# Side-chain swaps in a minibinder against a histidine kinase protein

The target was a signal transduction histidine kinase internal region domain-containing protein from Cytophagales.

Target sequence: MAISFAFIVGGVYEVIYYLKLYRLALTDAEDLKKAKMQTELDALRQQVNPHFLFNSLNSLTALIGEDPQKAETFSEELSSVYRYLLRCNDATLVPLSAELDFLNSYYHLLKTRHGDSLILTANILSNGEERQLPPLTLQLLIENAVKHNIILPEQPLNINLYLDESNWLVVSNNIQRKSTRVLSNGVGLSNILTKYRMLGQPAPIIEDDGREFRVTLPLV

Starting binder sequence: MKIYFEFDLYGGGKYIFPYDDDDDDDDFEDLKRIQKVLKLYPDDPGGIFIRVFLLPFFAKIDLPIAKKLILKLIADIADEIEERR

Predicted starting complex, target first:
Amino acid sequence: MAISFAFIVGGVYEVIYYLKLYRLALTDAEDLKKAKMQTELDALRQQVNPHFLFNSLNSLTALIGEDPQKAETFSEELSSVYRYLLRCNDATLVPLSAELDFLNSYYHLLKTRHGDSLILTANILSNGEERQLPPLTLQLLIENAVKHNIILPEQPLNINLYLDESNWLVVSNNIQRKSTRVLSNGVGLSNILTKYRMLGQPAPIIEDDGREFRVTLPLV
Amino acid sequence: MKIYFEFDLYGGGKYIFPYDDDDDDDDFEDLKRIQKVLKLYPDDPGGIFIRVFLLPFFAKIDLPIAKKLILKLIADIADEIEERR
């Protein structure tokens, strides 16, 4: 009637040992999944401007009470902006026409907050629209202009887009300096400079003469 | 009759949205289409954007007109994903 205790103990120990190895492998796989998800989420956050998104959604909600037709138009423009932003995730270059269409929608969203104090003028003839530039370049330049300058009804911010004699794209704004500097300015412009260097293109020219801030970009 | 739409959040968890069949039939079809696209293309950046940012905002809104416009925004992005794939 005696059962060999050593065989039972040995069998139980071996099962426990392999269950421990299996649990360790599951934990490692779960950690890798979490790291992958965090990396994907961080990439999305860099591409999506969550602050702009939530401000825009709150603006939409407020507009419904004030002007339902404007709210509907605002929603359509917001959809257009984020569809473009998400579509450009893998693109290296896009036609200038695509960036201008996006910029029109983006400007209408900004205009909800700034009214007639923010003025965007694009004077680009059809020949320039077929040439290419990195996606979201115009958004970065417009955001830079809005972030670093005073925007008031008596002191409007004017942003102008045109082609120069050499068919380079010029984006300029009048300078209305804030009393407190924004420290993140150099990161956005550095990103554009880096993209052009990686493309093997001439570097964008950045000029600040105290009255006008101007960025001049080659088109590819 | 109430119908329930279930959406998986990114990273875990679920949103469950009740839909009353007395409500707008267009909203029902949009919810169905969004759910289909999110399940078919779980790793698409647009789908992640919907689950991380738009669905949580949609769930917080009580105003019916605002909910409808946000739903249209979500549906438009889902349509873009489906057309691209």

Every structure and outcome here came from computation, not from measurement.

## Binder helix 3 and nearby positions

The first design combined L69H and D76W in the binder's helix 3, where Leu69 had rested against target Leu60, Ile64 and Ala71, and Asp76 had hydrogen-bonded to target Ser79. This variant was predicted to bind far less tightly than the starting binder. No reliable binding arrangement emerged, and both swaps were dropped. A polar ring in a nonpolar patch, or a bulky one replacing a hydrogen-bond partner, could have been responsible.

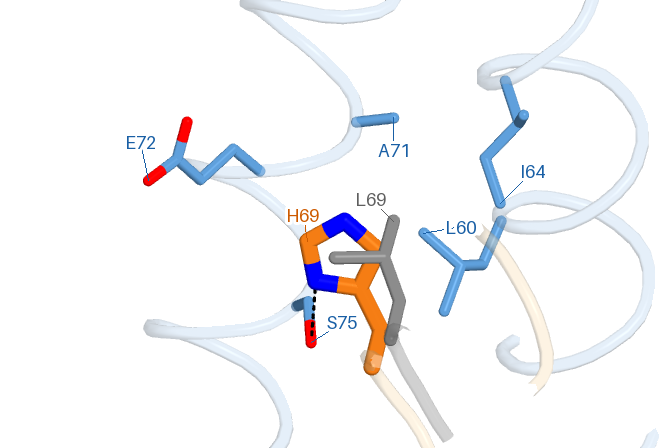
L69H beside target Leu60, Ile64 and Ala71, with the old side chain gray, the new one orange and target residues blue. Only one of the repeated predictions is pictured each time, with dashes for its possible hydrogen bonds; only those that persist from model to model count as bonds in the text.

L63N changed a binder loop leucine that only grazed target Ile64. Its computed effect was to leave affinity about the same. Asn63 brushed the same residue, suggesting that this position contributed little, and the leucine was retained.

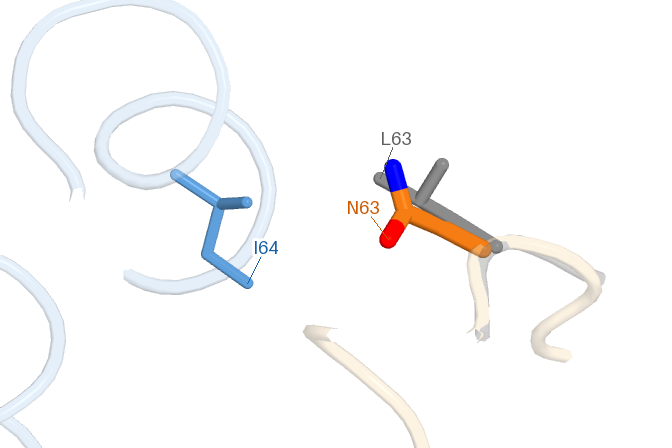
L63N beside target Ile64.

Next came G46E and D76S. Binder Gly46, in helix 2, had lightly touched target Leu86, while Asp76 made its hydrogen bond to target Ser79. Predicted affinity was severely compromised. The binder could not be placed with confidence, and the pair was discarded. Glutamate may have crowded the space near glycine, or serine may have been too short to preserve the hydrogen bond.

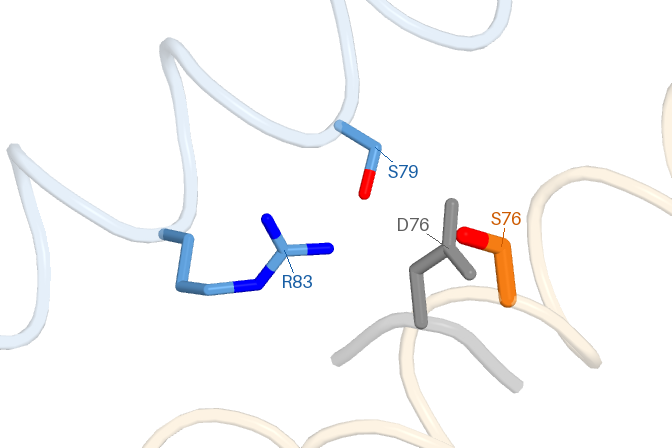
D76S near target Ser79 and Arg83.

## The nonpolar faces of binder helices 2 and 3

F49M and F53E replaced two rings in the binder's helix 2. Phe49 had contacted target Leu44, Val48, Leu53, Tyr82 and Leu86, and Phe53 had met target Leu44, Pro50, Leu53 and Phe54. As modelled, the variant engaged the target less strongly than the best design so far, still the starting binder.

Met49 kept target Val48, Leu53 and Tyr82, while Glu53 kept target Leu53 and formed a salt bridge with target Arg45. Some packing appeared elsewhere, but binder Tyr10 lost target Met37 and Glu40. The new charge pair may not have repaid the loss of aromatic packing. Neither swap was kept.

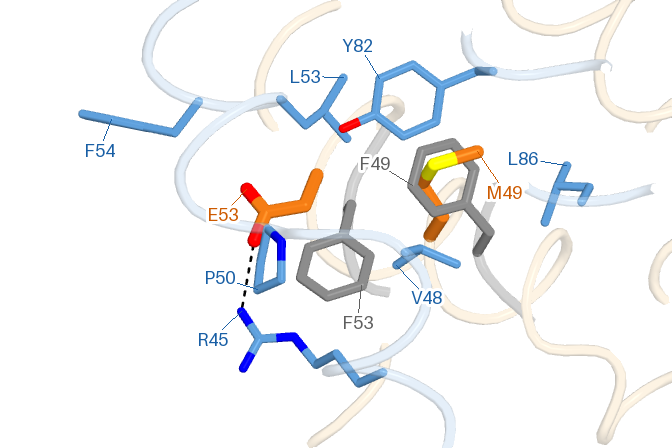
F49M and F53E among target Arg45, Val48, Leu53, Phe54 and Tyr82.

Another design paired F57H with I65F. Binder Phe57 had leaned on target Leu57, and binder Ile65 on target Ile64. Given these swaps, the binder was expected to bind much worse than the best design so far. It found no convincing position on the target and was set aside. Histidine may have been too polar for its leucine neighbour, or phenylalanine too broad for the isoleucine's space.

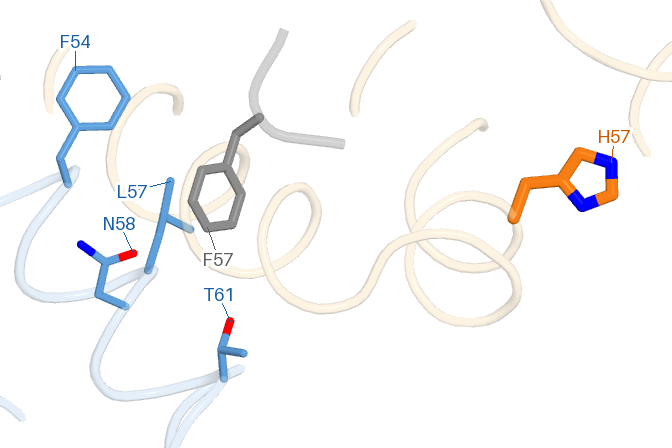
F57H overlaid on the earlier design, near target Phe54, Leu57, Asn58 and Thr61.

L69A shortened the binder leucine that lay against target Leu60, Ile64 and Ala71. The variant was predicted to bind far less tightly than the best design so far. It gave no dependable complex, so Leu69 stayed. Because alanine is nonpolar and suits helices, the likely problem was the missing bulk needed to fill this patch.

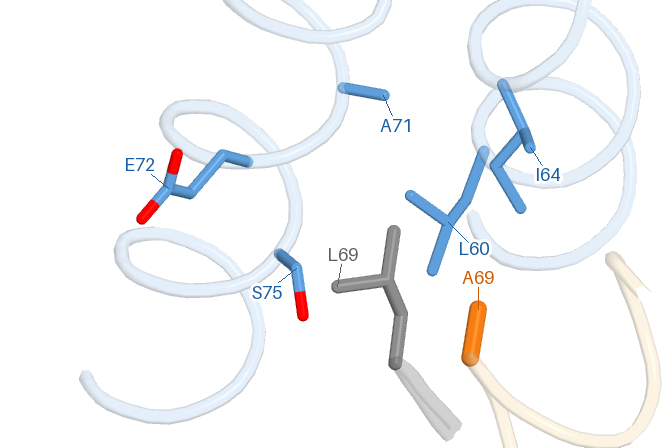
L69A facing target Leu60, Ile64, Ala71, Glu72 and Ser75.

L54M and L73H changed two other binder leucines. Leu54 had skimmed target Leu53 and Leu57, whereas Leu73 had sat against target Leu78 and Ser79. Together, the swaps sharply lowered computed affinity relative to the best design so far. The bound arrangement became uncertain, and both were dropped. Burying a polar histidine seemed the likelier cause, although neither swap was tried alone.

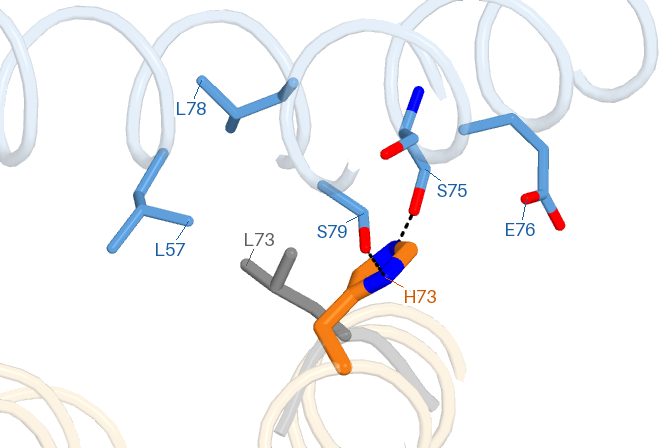
L73H near target Leu57, Ser75, Leu78 and Ser79.

F49L revisited the binder ring that spanned target Leu44, Val48, Leu53, Tyr82 and Leu86. Predicted affinity improved, making this the best design so far. Of those partners, Leu49 retained only Tyr82, and binder Phe53 lost target Leu44. However, binder Asp43 gained a salt bridge to target Lys36, while binder Ile48 and Leu54 settled against target Glu40 and Leu53, respectively. The smaller side chain may have let the helix seat differently, trading its own contacts for its neighbours' gains.

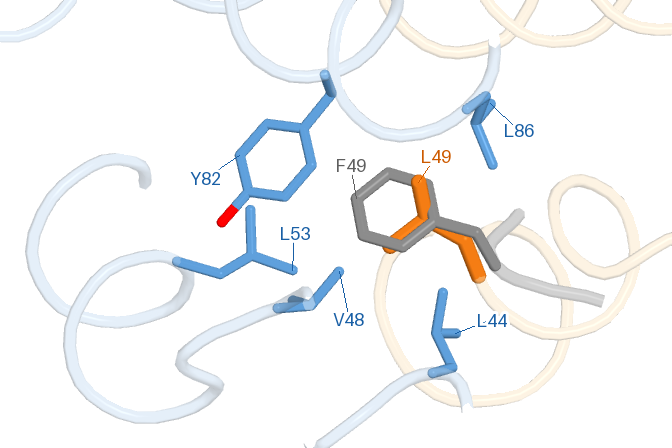
F49L among target Leu44, Val48, Leu53, Tyr82 and Leu86.

## Around target Arg83, Leu86 and Arg87

With Leu49 in place, E80A trimmed a binder glutamate that lay along target Arg83 and formed a salt bridge with target Arg87. In the prediction, this variant engaged the target far less strongly than the best design so far. Ala80 still touched target Arg83, but the bridge was gone, as were distant contacts including that between binder Asp43 and target Lys36. A negative charge beside these arginines probably helped anchor the binder, and Glu80 was retained.

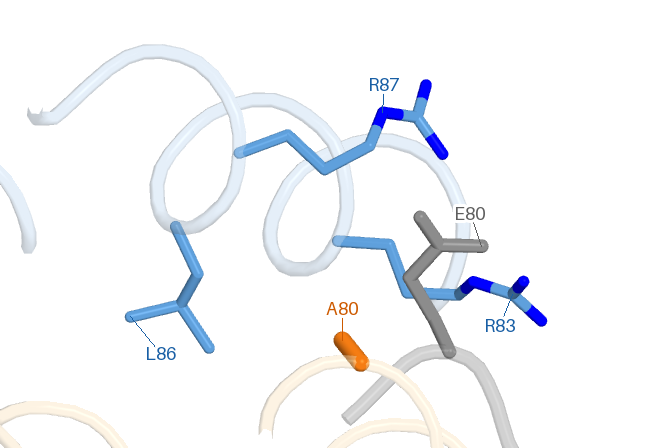
E80A beside target Arg83, Leu86 and Arg87.

P45M and D79E came together. Binder Pro45, in helix 2, had made only glancing contact with target Leu44, Leu86 and Asn89, and binder Asp79, in helix 3, had no consistent partner. Given this pair, the binder was expected to bind better than the best design so far, and both swaps were carried forward.

Met45 nestled against target Ala43, Leu44 and Leu86, while Glu79 just reached target Arg83. Among other shifts, binder Tyr10 gained a hydrogen bond to the backbone of target Met37, and binder Leu49 moved from target Tyr82 to Val48. Methionine's flexible chain plausibly filled a nonpolar gap, but the two contributions could not be separated.

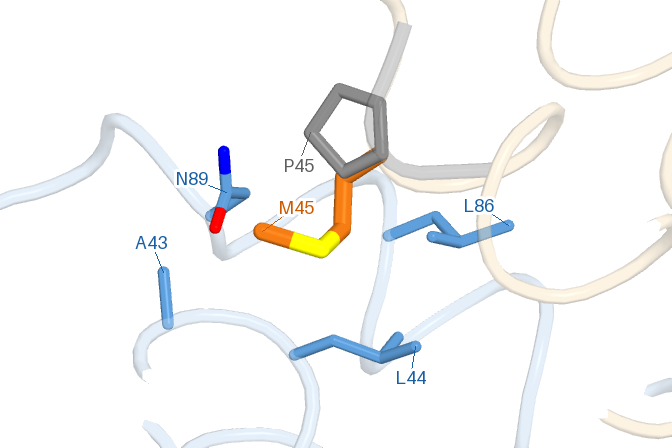
P45M near target Ala43, Leu44, Leu86 and Asn89.

## The target surface from Pro50 to Ile64

F53Y and F57Y each added a hydroxyl to a binder ring. Phe53 had contacted target Leu44, Pro50, Leu53 and Phe54, and Phe57 had touched target Leu57 and Thr61. The variant was predicted to bind much less tightly than the best design so far. Its placement was unreliable, so both phenylalanines stayed. One or both hydroxyls may have lacked room or a hydrogen-bond partner on this largely nonpolar surface.

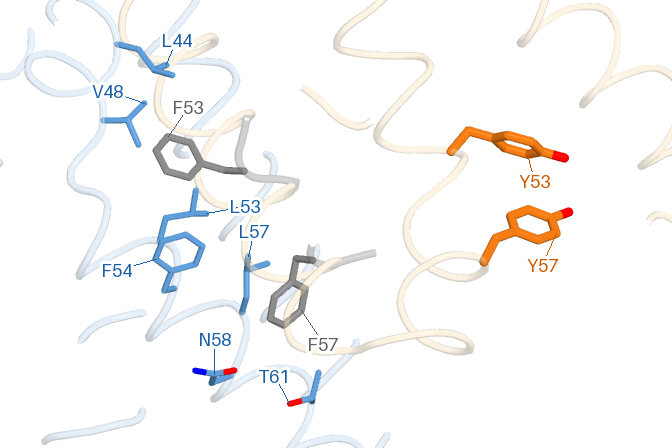
F53Y and F57Y overlaid on the earlier design, near target Leu44, Leu53, Phe54, Leu57 and Thr61.

A66L enlarged an alanine in the binder's helix 3 that scarcely reached target Thr61 and Ile64. The swap raised computed affinity and became part of the best design so far. Leu66 fitted against target Leu60, Thr61 and Ile64. Binder Leu69 also gained target Ser75, and binder Glu79 formed a salt bridge with target Arg83, although binder Leu54 lost target Leu57. Leucine probably covered nonpolar surface that alanine had left open.

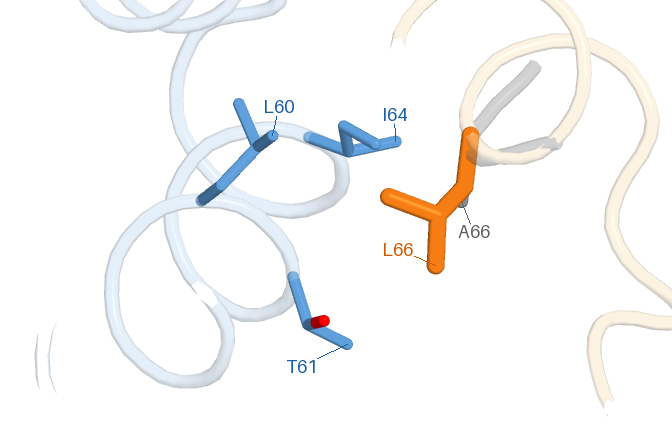
A66L facing target Leu60, Thr61 and Ile64.

## Binder helix 3 and strand 2

The next design combined I65W and E80Q. Binder Ile65 had rested on target Ile64, while binder Glu80 by now formed salt bridges with both target Arg83 and Arg87. Predicted affinity was heavily compromised relative to the best design so far. No trustworthy complex emerged, and neither swap was kept. Glutamine removed the charge, as alanine had earlier, but tryptophan's bulk could also have contributed.

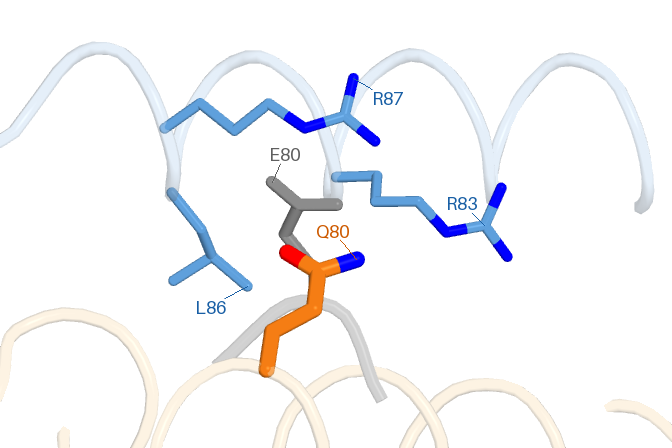
E80Q beside target Arg83, Leu86 and Arg87.

I77W replaced the binder isoleucine that lay against target Tyr82. As modelled, this variant engaged the target far less strongly than the best design so far. Its position on the target was unresolved, and Ile77 stayed. The large indole ring probably did not fit between the helices.

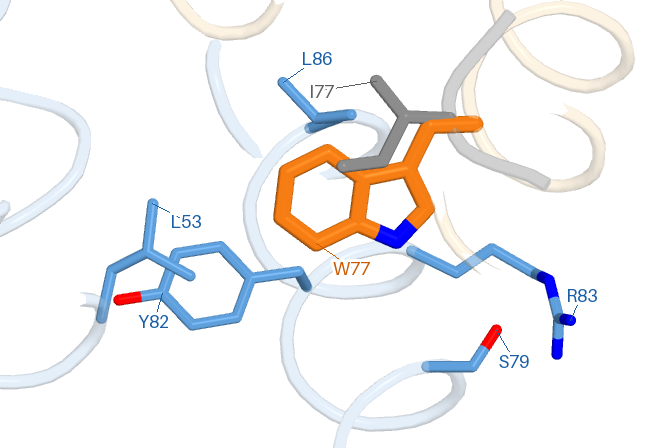
I77W among target Leu53, Ser79, Tyr82, Arg83 and Leu86.

F17V altered a residue in the binder's strand 2 that had no lasting contact with the target. Given this swap, the binder was expected to bind about as well as the best design so far. Val17 made no regular contact either, which likely explained the indifference, and it was not adopted.

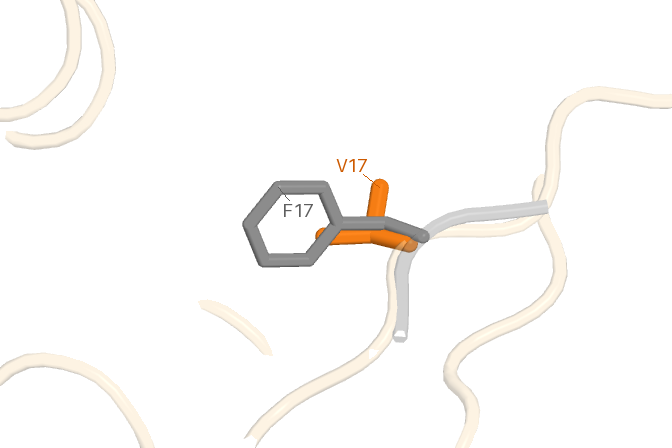
F17V, with no target residue close enough to be drawn.

## The whole interface

The best design overall carried F49L, P45M, D79E and A66L. Its interface was confidently modelled, and it was predicted to bind far better than the starting binder.

Final binder sequence: MKIYFEFDLYGGGKYIFPYDDDDDDDDFEDLKRIQKVLKLYPDDMGGILIRVFLLPFFAKIDLPILKKLILKLIADIAEEIEERR

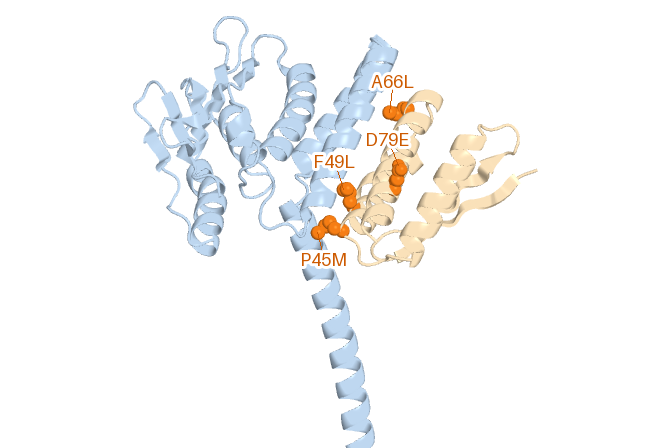
The final complex, with the target pale blue, the binder pale orange and side chains that differ from the start as orange spheres.

The predictions favored a closely fitted nonpolar face across two binder helices. In helix 2, that meant methionine at 45, leucine rather than phenylalanine at 49, and phenylalanines at 53 and 57, together covering target Leu44, Val48, Leu53, Phe54 and Leu57. In helix 3, it meant aliphatic side chains: Ile65, Leu66 and Leu69 around target Ile64, Leu73 against target Leu78, and Ile77 against target Tyr82.

Around that face, they favored complementary polar groups, most clearly an acid at binder position 80 facing target Arg83 and Arg87. Binder Glu79 and Glu83 also paired with target Arg83, and binder Asp43 with target Lys36. Binder Asp76 hydrogen-bonded to target Ser79, and binder Tyr10 to target Met37 and Glu40.

The predictions disfavored shrinking binder Leu69, removing the charge of Glu80 and putting tryptophan at 77. Designs with more polar side chains at binder positions 53, 57 or 73, aromatic rings at 65, or replacements for Asp76 also fared poorly, although those swaps were only tried in pairs.